# Mutating a minibinder against a helix-turn-helix protein

The target is a helix-turn-helix protein from Bacteroidota.

Target sequence: MTNKKQINRLKIVLVEQNRTNKWLAEQLGKNITTVSRWCTNETQPAIETMIEIAGILKVDVRELLVSTKQENK

Starting binder sequence: MAEELRELIKEFKEAVKANVELAEFLEEAEKNGYSPEKRAVLAENVEDNQEEVVIVAERLMNAAEEFIAELKKKLQ

This is the structural model for those sequences.
């Protein structure tokens, strides 16, 4: 029983900005497959690449990550 | 050459997985509150990924044909 781990929010941030995976791949000089695998959390960008993506999208790099702050009840 | 086939098989499997998951996300997008404009962006992502699956499949087929051709040379 293996669940897909959600680590990055890249797919969500791109949709909020009305940008396609293809557009981001072009900005980075990467294959669209690479970006698609990031968006599905199949793979993760390197930290340096995360920072570059944040700059391109003009967001704080923390917006690209799922929060690790837990709320206990 | 065999290593190239192994890498392409892996790449193909990952591309198919990504396509299925993007399609599932699109299928649930209206329920998740995405506007028609944002759903259109998601649909474009699915279509673009489908095209990439085809590209990777064609590369895999070409690599397999080359490998087969090399084996046939050895049989002569």

All structures and binding effects here are computed predictions that still need testing by experiment.

1. Is M61R, in the binder's second helix, predicted to harm binding? No, it is likely neutral. Neither the starting methionine nor the charged arginine gives a binder that can be placed reliably on the target, so there are no contacts to compare. The starting design remains the running best.

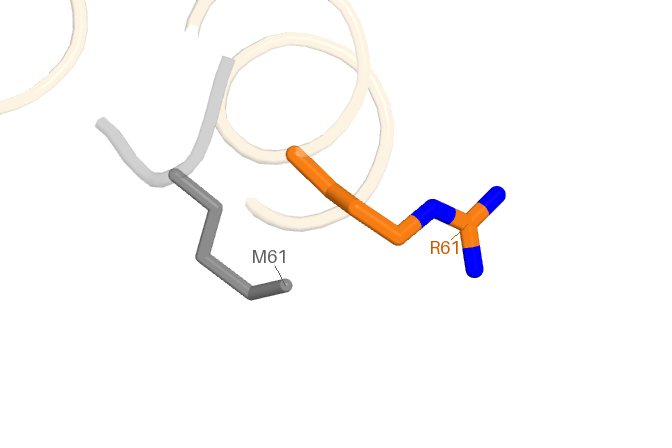
M61R is shown with the old side chain gray and the new one orange; target residues, blue in close-ups, are too distant to appear here. Dashes in these pictures mark polar contacts in a single prediction; the text follows the consensus of the predictions, so the two can differ.

2. True or false: relative to the running best, A18F with F25I is expected to favor binding. False; the pair is predicted to disfavor it. The binder's first helix gains an aromatic ring at one position and loses one at another. Its placement is uncertain before and after, and neither mutation can be blamed alone. Both are dropped.

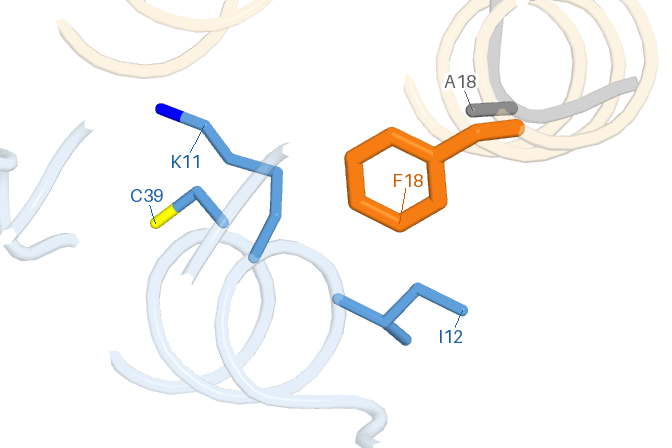
A18F is shown near target K11, I12 and C39, with the old binder overlaid on the new pose.

3. Is the variant with K17I and A18K predicted to bind the target more weakly than the running best, or more strongly? More weakly, most likely. The mutations move a positive charge one step along the first helix and add a hydrophobic side chain. No dependable contacts explain the decline, and the pair is discarded.

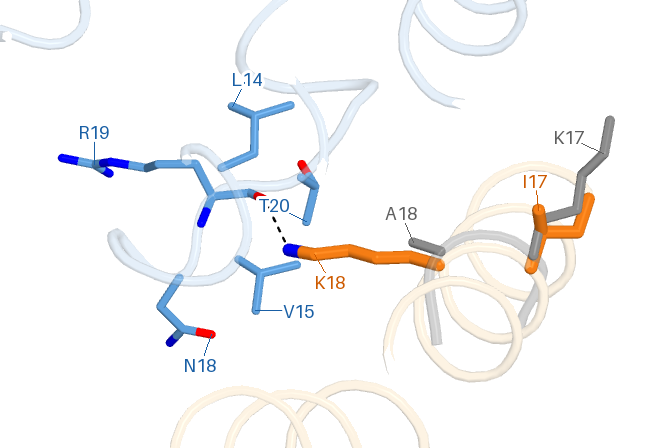
K17I and A18K appear with target L14, V15, N18, R19 and T20, with the old binder overlaid on the new pose.

4. Is E52K expected to harm binding? Yes, it is likely harmful. It reverses a charge on the second helix, but with neither binder settling into a clear position, the loss cannot be traced to any target residue. The glutamate stays.

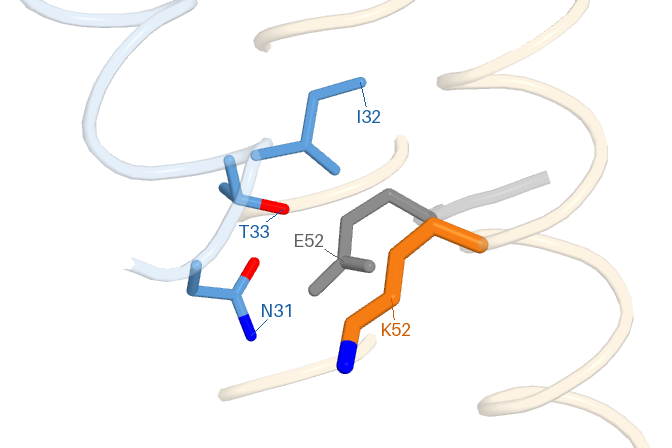
E52K is shown beside target N31, I32 and T33.

5. True or false: Y34R would improve on the running best. False; it is expected to weaken binding. An aromatic residue in the binder's loop becomes flexible and positively charged. How either version meets the target is unresolved, so the cause is unclear, and tyrosine is retained.

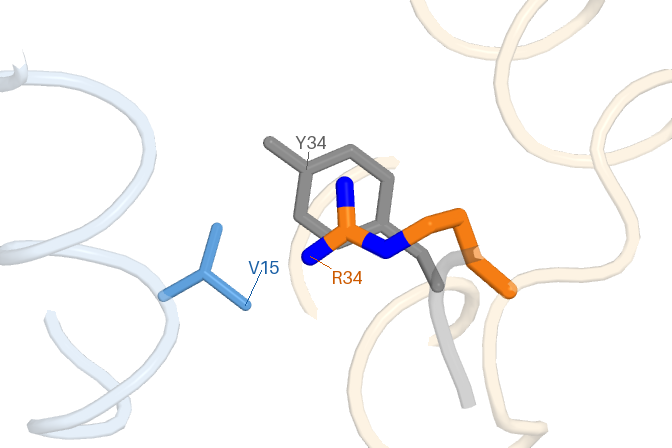
Y34R is shown near target V15, with the old binder superimposed on the new pose.

6. Would the E44L variant be expected to bind more weakly than the running best, or more strongly? Probably neither; the two are predicted to be roughly equal. Trading an acid for a hydrophobic side chain on the second helix leaves the binder's placement in doubt, and the mutation is not kept.

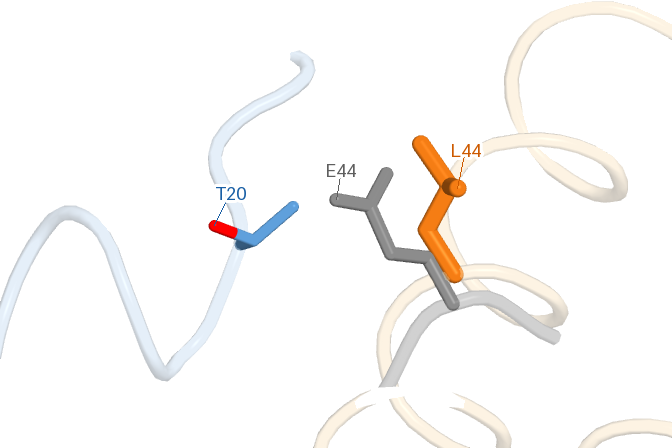
E44L is shown next to target T20.

7. Are K38R and E52V together predicted to harm binding? Yes, the pair is likely harmful. On the second helix, one preserves a positive charge while the other replaces an acid with a branched nonpolar group. Their effects cannot be separated, and no trustworthy contacts are available. The starting design is still the running best.

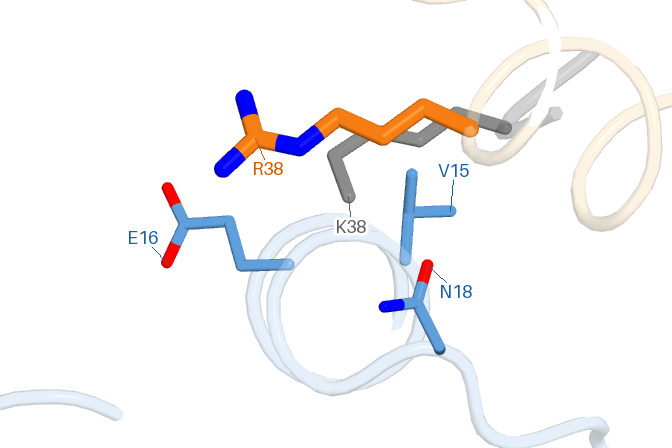
K38R is shown with target V15, E16 and N18.

8. True or false: relative to the running best, E21D with L22F is expected to favor binding. True, according to the prediction. The binder now takes up a well-defined position. On its first helix, D21 forms a salt bridge with target K11 and rests against target T40, while the F22 ring lies against target K11, N21, C39 and T40. Charge pairing, added packing or both could be responsible. Both mutations enter the running best.

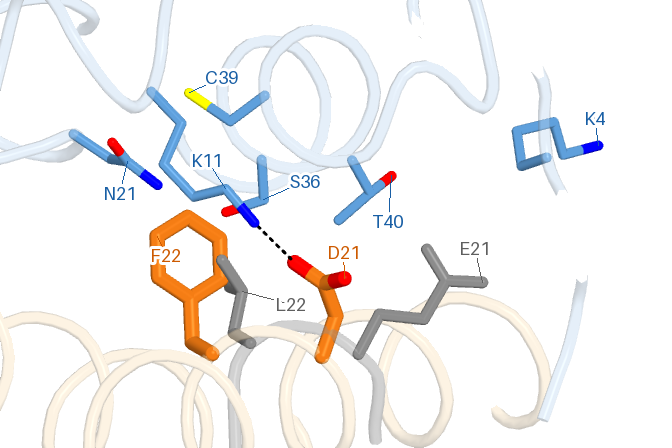
E21D and L22F are shown among target K4, K11, N21, S36, C39 and T40.

9. Is the N45L variant predicted to bind more weakly or more strongly? Much more weakly, most likely. Binder N45, on the second helix, fits against target T20 and N21 and hydrogen-bonds to the latter's backbone. With leucine, the binder no longer docks convincingly. Leucine is similar in size but lacks the amide, which suggests that the polar contact matters. N45 is kept.

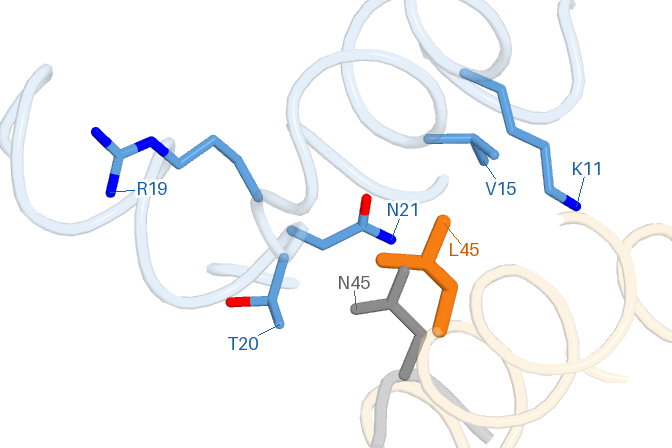
N45L is shown with target K11, V15, R19, T20 and N21.

10. Is N49Q expected to harm binding? No, it is likely beneficial, by a large margin. Asparagine at this second-helix position hydrogen-bonds to target S36, while glutamine, one methylene longer, reaches target T33 as well. Binder E52 also gains a hydrogen bond to target N31, and binder F25 meets target T40. These gains seem to outweigh the costs: binder D21 loses its salt bridge to target K11 and nears the like-charged target E42, and binder D48 leaves target I32. N49Q joins the running best.

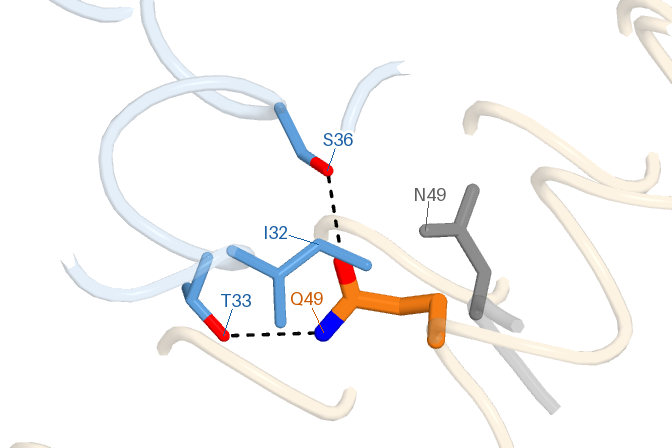
N49Q is shown beside target I32, T33 and S36.

11. True or false: A18L is expected to favor binding. False; it is predicted to disfavor binding strongly. Binder A18, on the first helix, only grazes target T33 and S36. Leucine presses against target S36, and binder D48 regains target I32. However, the hydrogen bonds from binder Q49 to target T33 and binder E52 to target N31 disappear, as does binder F22's contact with target K11. The added bulk may push these partners apart. Alanine stays.

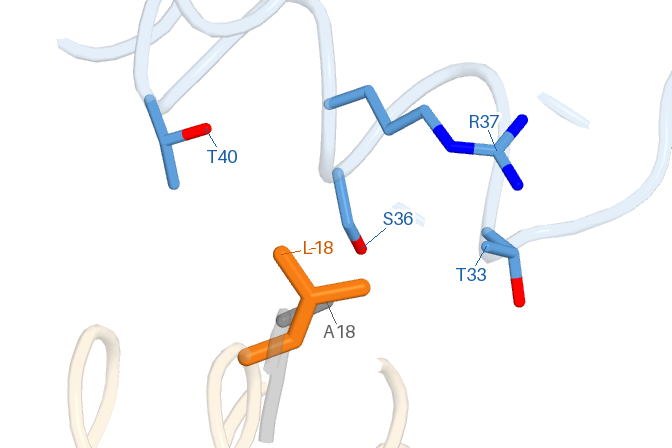
A18L is shown with target T33, S36, R37 and T40.

12. Would the N45Q variant be expected to bind more weakly than the running best, or more strongly? Far more weakly, most likely. The longer side chain bonds to the backbone of target R19 instead of N21, and its packing shifts to target T20. Binder D21 recovers its salt bridge to target K11 and moves clear of target E42, but binder F22 loses target S36 and T40. An amide alone is apparently not enough without the matching reach, and the mutation is dropped.

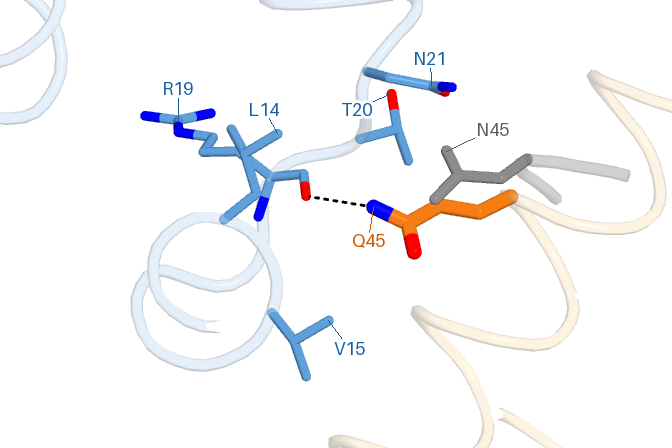
N45Q is shown among target L14, V15, R19, T20 and N21.

13. Is N45Y predicted to harm binding? Yes, likely severely. Where asparagine sits against target N21 and bonds to its backbone, tyrosine leaves the binder without a reliable placement. The ring is plausibly too large for such a close polar contact. The running best is unchanged.

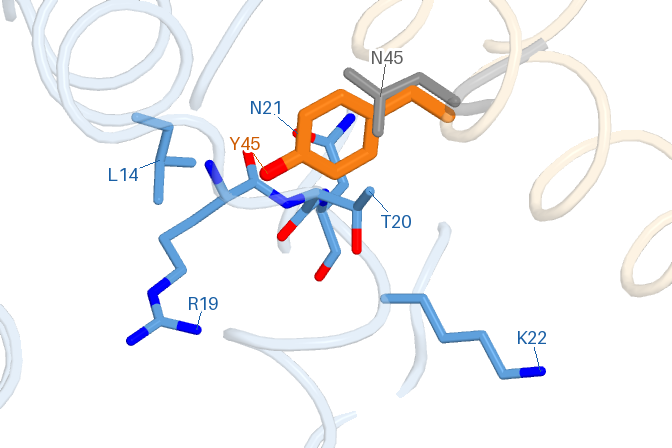
The N45Y variant is overlaid on the earlier pose, beside target L14, R19, T20, N21 and K22.

14. True or false: relative to the running best, V41R with E52T is expected to favor binding. False; a large loss is predicted. On the second helix, binder V41 touches target N18, while binder E52 hydrogen-bonds to target N31 and lies against target I32. After the change, the arrangement of the complex becomes uncertain. Arginine may crowd its site, or threonine may be too short to reach, but neither is tested alone. Both are discarded.

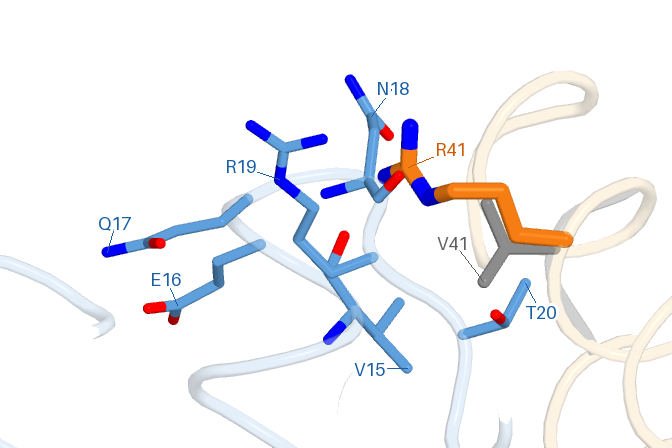
V41R is overlaid on the earlier pose, near target V15, E16, Q17, N18, R19 and T20.

15. Is the variant with A18G and F22L predicted to bind more weakly or more strongly? Much more weakly, most likely. Both first-helix side chains shrink. Glycine gives up alanine's light touch on target T33 and S36. Leucine only brushes target N21, S36 and T40, where phenylalanine packs against those residues plus target K11 and C39. Binder F25 also loses target T40. This variant alone cannot apportion the loss, and the pair is not kept.

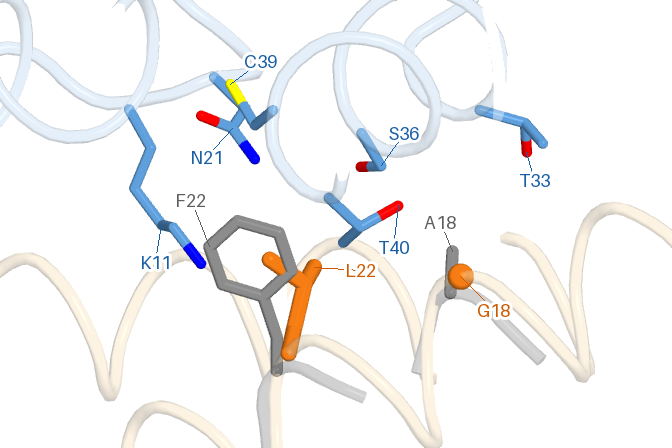
A18G and F22L are shown with target K11, N21, T33, S36, C39 and T40.

16. Is D21E expected to harm binding? Yes, it is likely harmful. Restoring the original glutamate preserves packing against target T40 and removes the close approach to the negatively charged target E42, so the contacts do not explain the loss. The comparison does show that the shorter aspartate is favored here, and it stays.

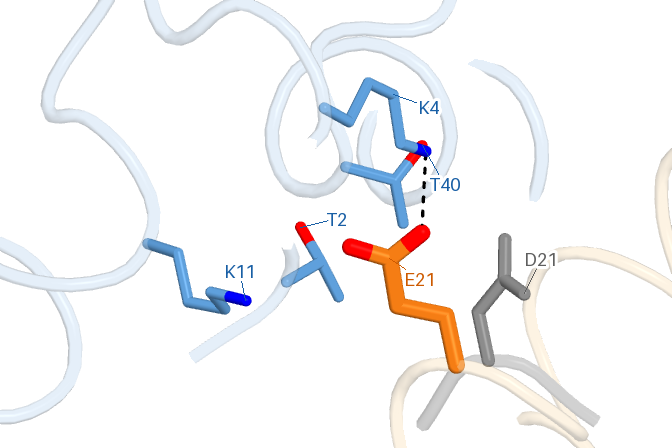
D21E is shown near target T2, K4, K11 and T40.

17. True or false: F22L alone is expected to favor binding. True, by prediction. Leucine retains target T40 but gives up the ring's packing against target K11, N21, S36 and C39, and binder F25 loses target T40. Meanwhile, binder N45 gains a further hydrogen bond to target N21, perhaps because the smaller leucine leaves room. F22L is carried forward. The result also points to A18G as the liability in variant 15, possibly through lost contact or a less stable helix.

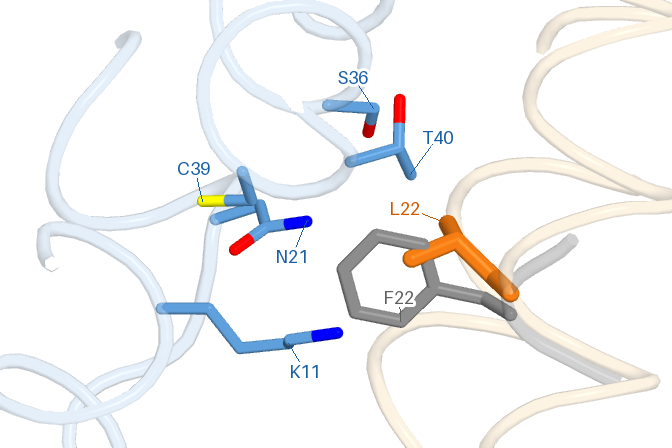
F22L is shown among target K11, N21, S36, C39 and T40.

18. Would the E44Q variant be expected to bind more weakly than the running best, or more strongly? Probably neither; they are predicted to be about equal. Glutamate and glutamine at this second-helix position both lie against target T20, suggesting that the contact does not depend on charge. The glutamate is retained.

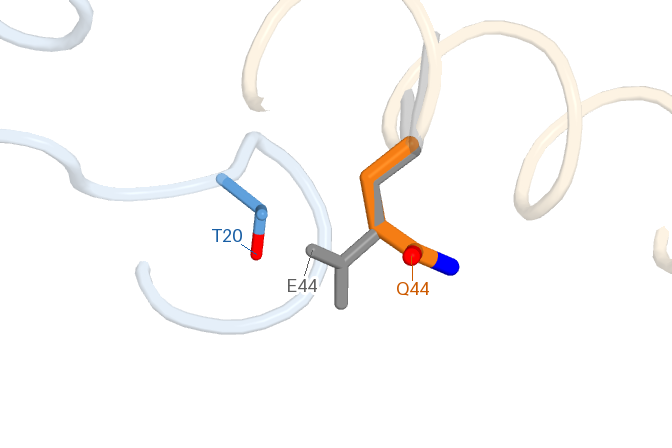
E44Q is shown next to target T20.

The best design overall carries E21D and N49Q, with binder position 22 back at its original leucine, and is predicted to bind far better than the starting design.

Final binder sequence: MAEELRELIKEFKEAVKANVDLAEFLEEAEKNGYSPEKRAVLAENVEDQQEEVVIVAERLMNAAEEFIAELKKKLQ

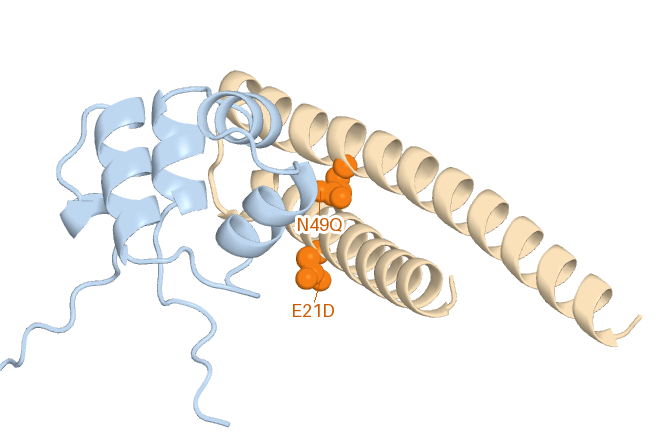
The whole final complex is shown with the target pale blue, the binder pale orange, and the side chains changed by E21D and N49Q as orange spheres.

For this target, the predictions favor polar side chains of well-matched length on the binder's second helix. Position 45 calls for asparagine, which hydrogen-bonds to target N21, including its backbone. Position 49 does better with the longer glutamine, which reaches target T33 and S36. Nearby, binder E52 bonds to target N31, and every variant that replaces it fares worse, although only E52K is tested alone.

On the first helix, the predictions favor a small alanine at 18, aspartate over glutamate at 21, and leucine over phenylalanine at 22, with binder D21 and L22 both resting against target T40. The modelled interface also has salt bridges from binder E14 to target R37 and binder K17 to target E42. Binder Y34, K38 and L42 gather around target V15, binder F25 meets target K11, binder E37 and V41 meet target N18, and binder D48 meets target K22. The individual worth of these supporting contacts is less certain, and the charge at binder position 44 appears dispensable.

The predictions argue against leucine, glutamine or tyrosine at binder position 45, against added bulk or glycine at 18, and against arginine at 34 or lysine at 52. Extra packing is best avoided where it comes at the expense of the hydrogen bonds to target N21, N31 and T33.